Designing a helical minibinder against an HxlR-type protein

The site on this HTH hxlR-type domain-containing protein from Bacillales posed a problem of mixed chemistry. Its helices presented leucine, isoleucine, valine and methionine side chains alongside charged and polar ones. A partner for such a surface has to cover nonpolar groups without cutting charges off from water and leaving them unpaired.

Target sequence: MALSRKKPCEELSKLEKILISIDGRYTPLLILALEKNHRFSDLLRRLPEANKQSLSTALKQLIKYEIVFKDVIKESAPQHIEYGLTEKGKRVRGVLLQMSEIL

Starting minibinder, 69 residues: MLRSLSPSAEYRFGLSLARKIWKSLIQALKEGDDEAADEIIRIAGRLFSKIREEMERRRREEEEEEEEQ

This is the structural model for those sequences.
């Protein structure tokens, strides 16, 4: 069933419901959103049901689990910080994608 | 998926499996047990690949039956 991702918004909504049912939080959705590195503001925009507090908490937990890393590209103004998946995080993301393909 | 289950039963089974895998994976990661996490990821990958292959095989068989008629 590799076909029919032609409606990303509808399939993302369906996928979001499944993943929230699994964990009850935004953690799986955040891992999926980190297909590539993103700033905090990018992640807020991509995860419309998240707020600053919940996103910050999820990132902190995933960093603790070594699934996500924080990359300080530029410390001086304007500051540039990105988040990305570790190699372990990329493997976890692969499992989530496979789950979505059978549900 | 499983050939004898109704669509709603197949969904509930798949969701139950996904939940068990995810919970086990998160617990292994919380404990820092990388070996367990790697094993869980490997097992999940094989299970989901087999399920996908079976779904594709059934689709091909249905297409062949339609062509024979």

The starting binder met the target with two helices. On the first, Y11 and L15 lay against target L103, A18 and I21 against target M99, and W22 and L25 against target V92. On the second, I41 met target R91 and V95, F48 met target Q98, M99 and I102, and D34, D38 and R52 formed salt bridges with target K88, R91 and E101, respectively.

All structures and binding outcomes here were predictions, with each verdict drawn from a computed interface score rather than a measurement. Each variant was built from the best design so far, the incumbent, and compared with it.

1. M55S left predicted affinity about the same. The methionine, on the binder's second helix, had only grazed target E101, and serine made no lasting contact. Elsewhere, binder W22 picked up target I31. Position 55 appeared to contribute little, and the starting design remained the incumbent.

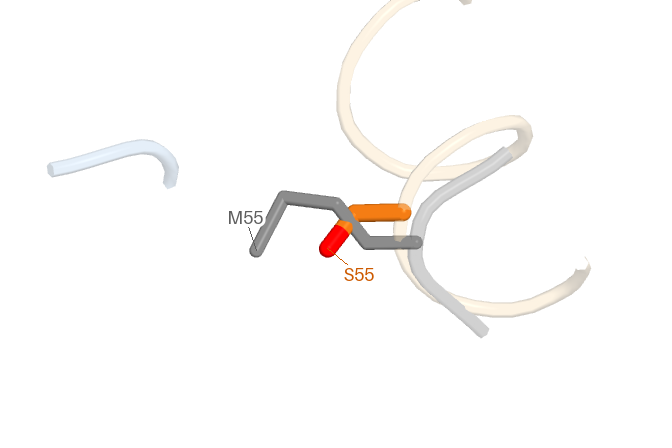
M55S, with the old binder laid onto the new pose, the old side chain gray and the new one orange; target residues, otherwise blue, were too distant to be drawn. In every panel, a dashed line is a polar contact in that particular model; the text counts only contacts that most of the models share.

2. G14A was superior by the score and was carried forward. Glycine in the first helix had brushed target L103, while alanine lightly touched both I102 and L103. Alanine favors a helix more than glycine does, so the gain may have come from a steadier backbone as well as from a little extra nonpolar contact.

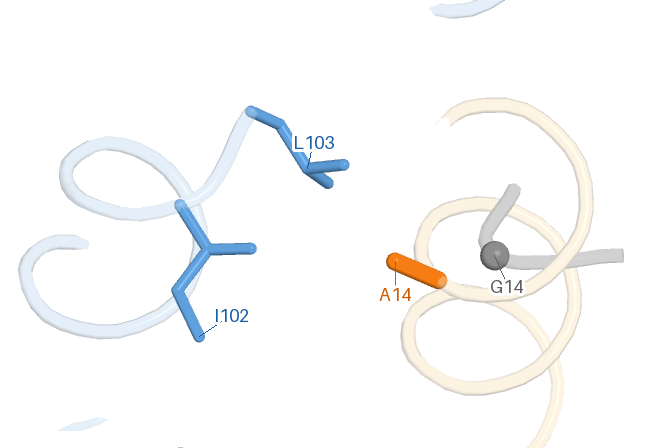
G14A beside target I102 and L103, with the old binder laid onto the new pose.

3. L25A was predicted to destabilize the complex severely. Leucine had reached from the first helix to target V92, and with alanine the binder could no longer be placed with confidence. A methyl group was probably too short to cover this nonpolar spot, although no reliable structure was available to show it.

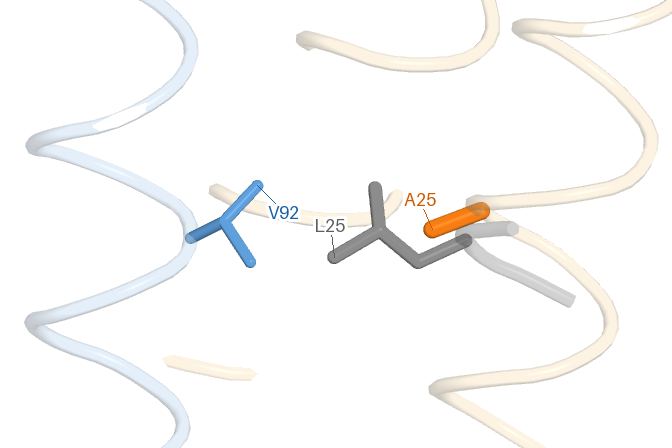
L25A shown with target V92.

4. With L15I, predicted affinity was lower. The binder's leucine, on the first helix, had rested against target L103, whereas isoleucine only skimmed it. The two residues have the same atoms, but isoleucine branches next to the backbone, which plausibly drew its bulk away from the target.

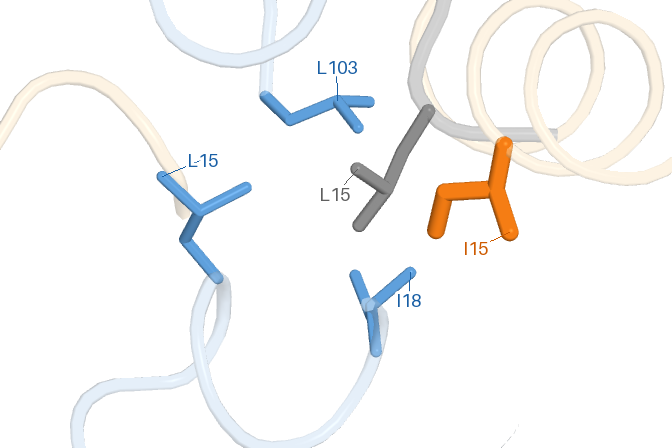
Binder mutation L15I near the target's L15, I18 and L103.

5. W22F proved far inferior by the score. In the incumbent, this first-helix tryptophan had nestled among target P28, I31, V92, L96 and M99, spanning stretches far apart in sequence. The phenylalanine variant had no trustworthy binding geometry. Keeping an aromatic ring was not enough, which suggested that this hydrophobic cluster needed the breadth of the indole.

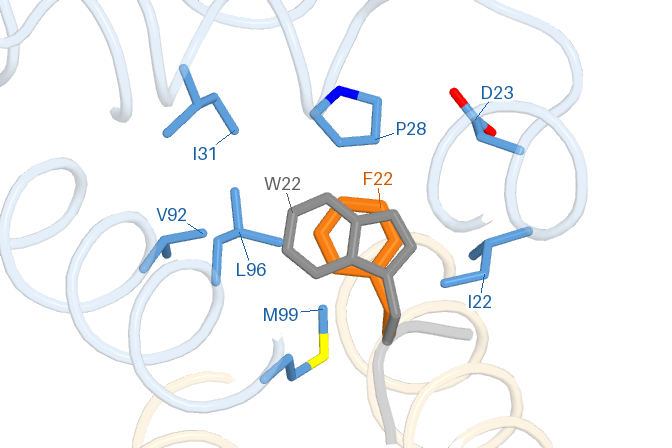
W22F among target I22, D23, P28, I31, V92, L96 and M99.

6. A14W was predicted to diminish binding. Alanine's light touches on target I102 and L103 gave way to firmer packing on I102 alone, and binder R52 gained packing against target E101. These contacts did not explain the loss. Taken with the glycine result, it suggested that position 14 suited a small, helix-favoring residue, and alanine stayed.

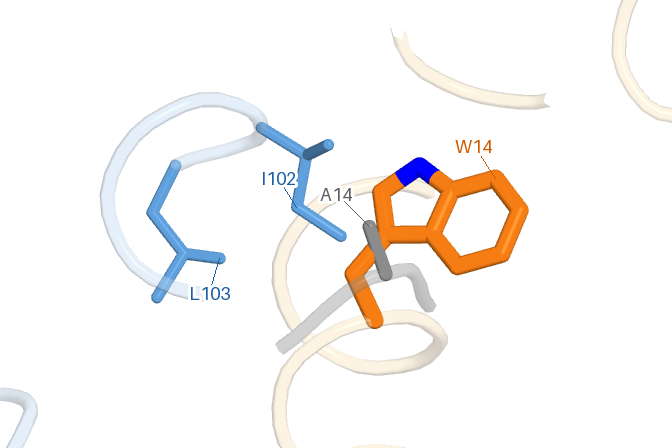
A14W next to target I102 and L103.

7. L47E raised predicted affinity and joined G14A in the incumbent. Neither leucine nor glutamate at this second-helix position made a persistent contact with the target, so the interface offered no direct explanation. Replacing a possibly exposed hydrophobic group with a charge may have suited the binder's own surface.

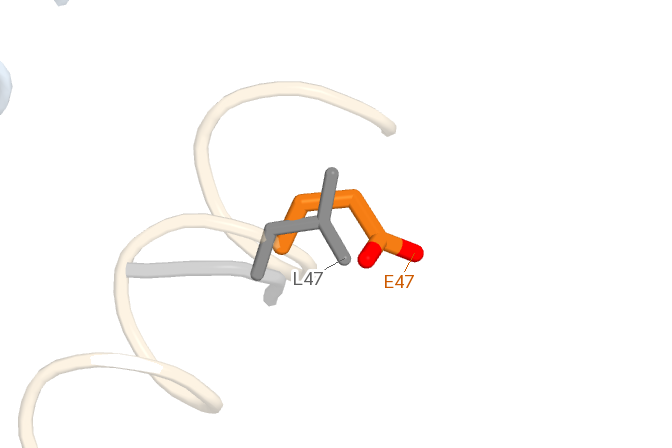
L47E, with no target residue near enough to be drawn.

8. A44G was about level by the score and was not retained. Alanine on the second helix had sat against target V95. Glycine lost that contact, while binder I21 gained one with target M99. The changes may have offset each other, or the methyl group may simply have mattered little.

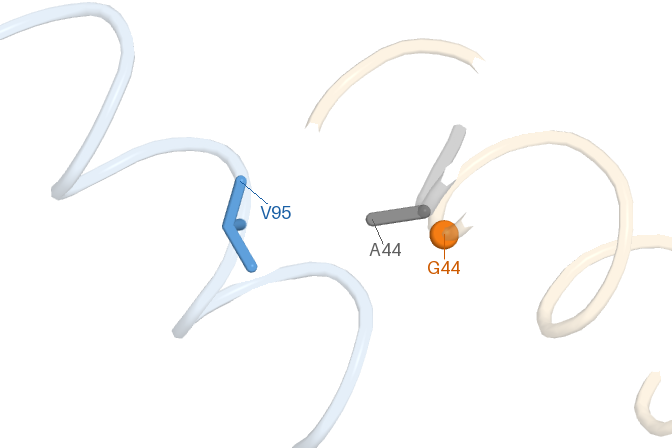
A44G shown with target V95.

9. For L25R, predicted affinity was far lower. Leucine's packing against target V92 was replaced by a complex too uncertain to interpret. Arginine has ample length, but its charge is costly to bury against valine. Together with L25A, this implied that position 25 needed both reach and nonpolar character.

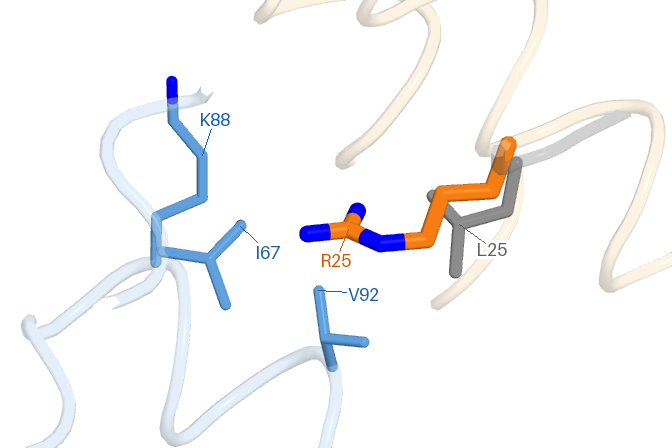
The L25R variant laid onto the earlier design's pose, near target I67, K88 and V92.

10. D38K was predicted to destabilize the complex. Aspartate on the second helix had formed a salt bridge with target R91, and lysine found no stable partner. The likely cost was the lost ion pair, perhaps compounded by bringing a positive charge near the arginine.

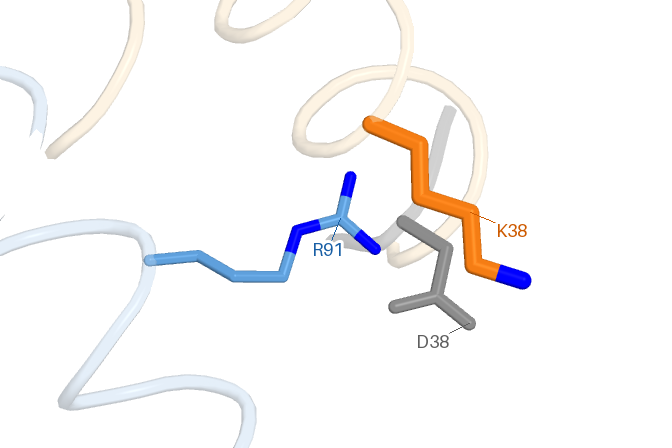
D38K shown with target R91.

11. Y11S made no appreciable difference to predicted binding, and tyrosine stayed. Its ring, on the first helix, had leaned on target L103, while serine kept no regular contact. A contact visible in a model could therefore be dispensable, even when it involved a large aromatic residue.

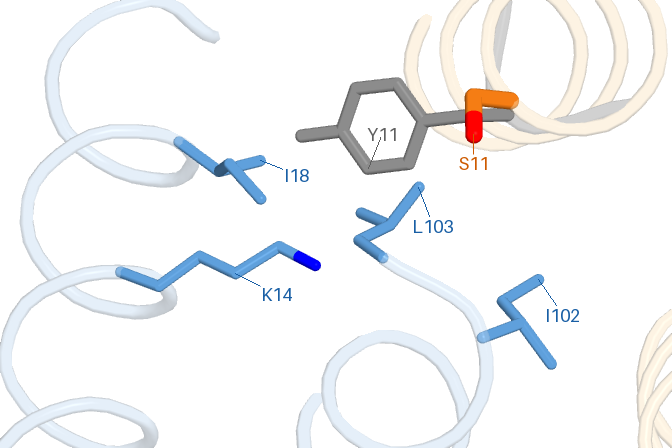
Y11S with target K14, I18, I102 and L103.

12. A18E was predicted to diminish binding sharply. Alanine on the first helix had fitted against target M99, and the glutamate variant could not be positioned reliably. A larger, charged group was probably unwelcome in this close nonpolar space. The same residue had helped at position 47, where it did not press against the target.

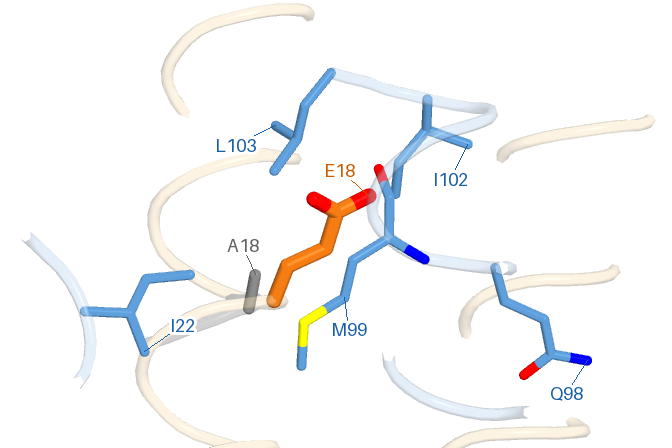
The A18E variant laid onto the earlier design's pose, with target I22, Q98, M99, I102 and L103.

13. L25I was inferior by the score, though less drastically than the alanine and arginine variants. Isoleucine gave up leucine's packing on target V92 and only grazed V95. Binder W22 also lost target M99, and new packing of binder L29 on target Y65 and binder R52 on target E101 did not compensate. Position 25 seemed to depend on leucine's shape as well as its size and hydrophobicity.

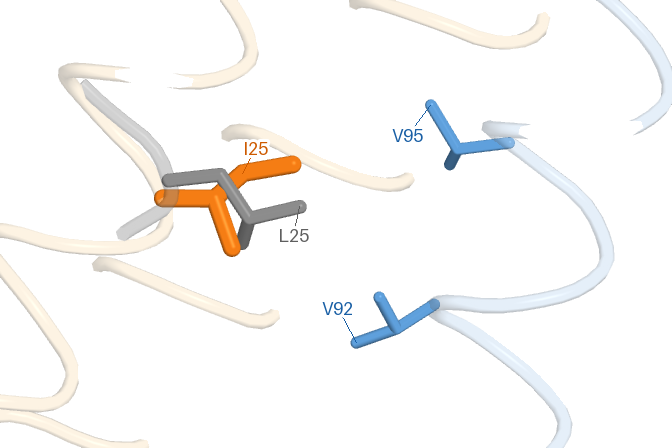
L25I beside target V92 and V95.

14. F48N brought a large fall in predicted affinity. The phenyl ring had extended from the second helix across target Q98, M99 and I102, and with asparagine no dependable arrangement of the complex emerged. A short polar amide presumably could not replace that broad hydrophobic cover.

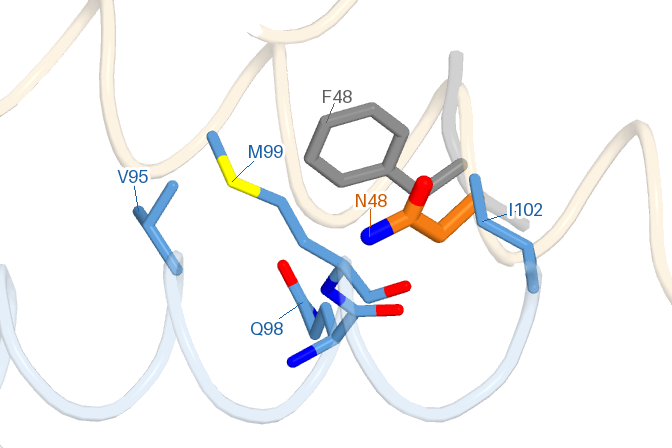
The F48N variant laid onto the earlier design's pose, with target V95, Q98, M99 and I102.

15. L29M scored much like the incumbent and was not adopted. Leucine on the first helix had contacted target I67 and K88, whereas methionine kept only I67. This position apparently tolerated a change of nonpolar shape better than position 25, one helical turn away.

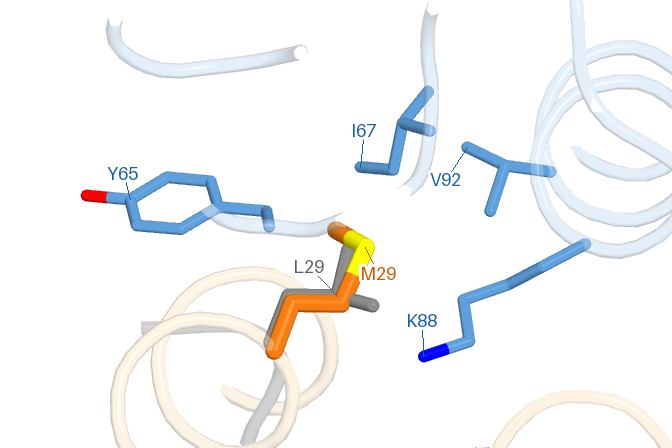
L29M near target Y65, I67, K88 and V92.

16. I41L was predicted to boost binding and entered the incumbent. On the second helix, isoleucine had met target R91 and V95, while leucine met R91 and V92. The first helix changed its contacts too: binder A14 traded target I102 for L103, binder L15 gained target K14 and L15, binder R19 lost target I22, and binder W22 lost target M99. The benefit may thus have come from a resettling of the whole interface.

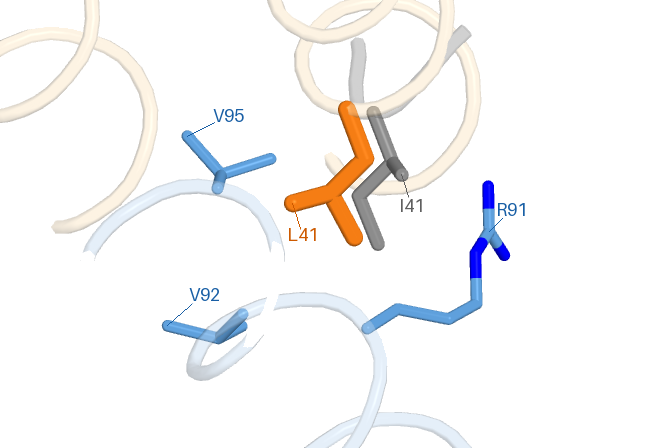
I41L beside target R91, V92 and V95.

17. S49K left the predicted stability of the complex essentially unchanged and was not kept. Serine on the second helix had made a hydrogen bond to target Q98, which lysine merely brushed. That bond was probably worth little, as is common where water can take the place of either partner.

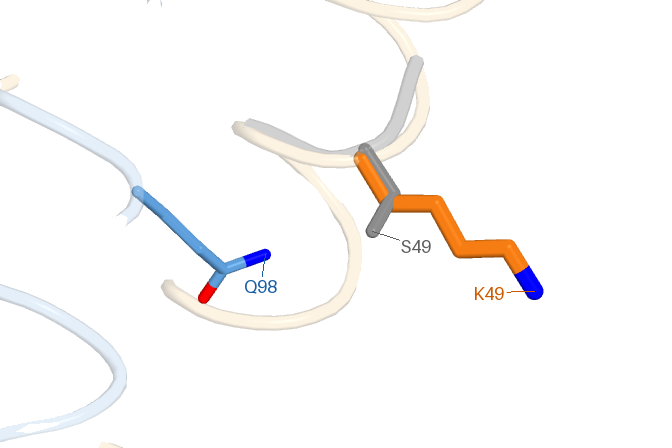
S49K shown with target Q98.

The best design overall was G14A+I41L+L47E. It was far superior to the starting binder by the score, and its interface was predicted with confidence.

Final sequence: MLRSLSPSAEYRFALSLARKIWKSLIQALKEGDDEAADEILRIAGREFSKIREEMERRRREEEEEEEEQ

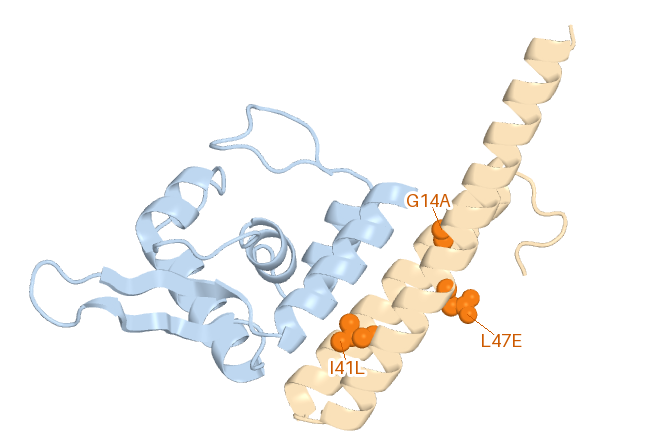
The whole final complex, with the target pale blue, the binder pale orange and the side chains from G14A+I41L+L47E as orange spheres.

For this target, the predictions favored a closely fitted hydrophobic core carried by binder positions 18, 22, 25 and 48. That meant a small alanine at 18 against target M99, a broad tryptophan at 22 among target P28, V92 and L96, leucine at 25 on target V92, and phenylalanine at 48 across target Q98, M99 and I102. Leucine was preferred to isoleucine at binder positions 15, 25 and 41. Around the core, the predictions favored alanine at 14, aspartate at 38 to pair with target R91, and glutamate at 47, for reasons the contacts did not reveal.

Binder positions 11, 29, 44, 49 and 55 each tolerated the one mutation tried. The changes to avoid, by these predictions, were shrinking the side chains at 22, 25 or 48, placing a charge at 18 or 25, reversing the charge at 38, and putting a bulky ring at 14.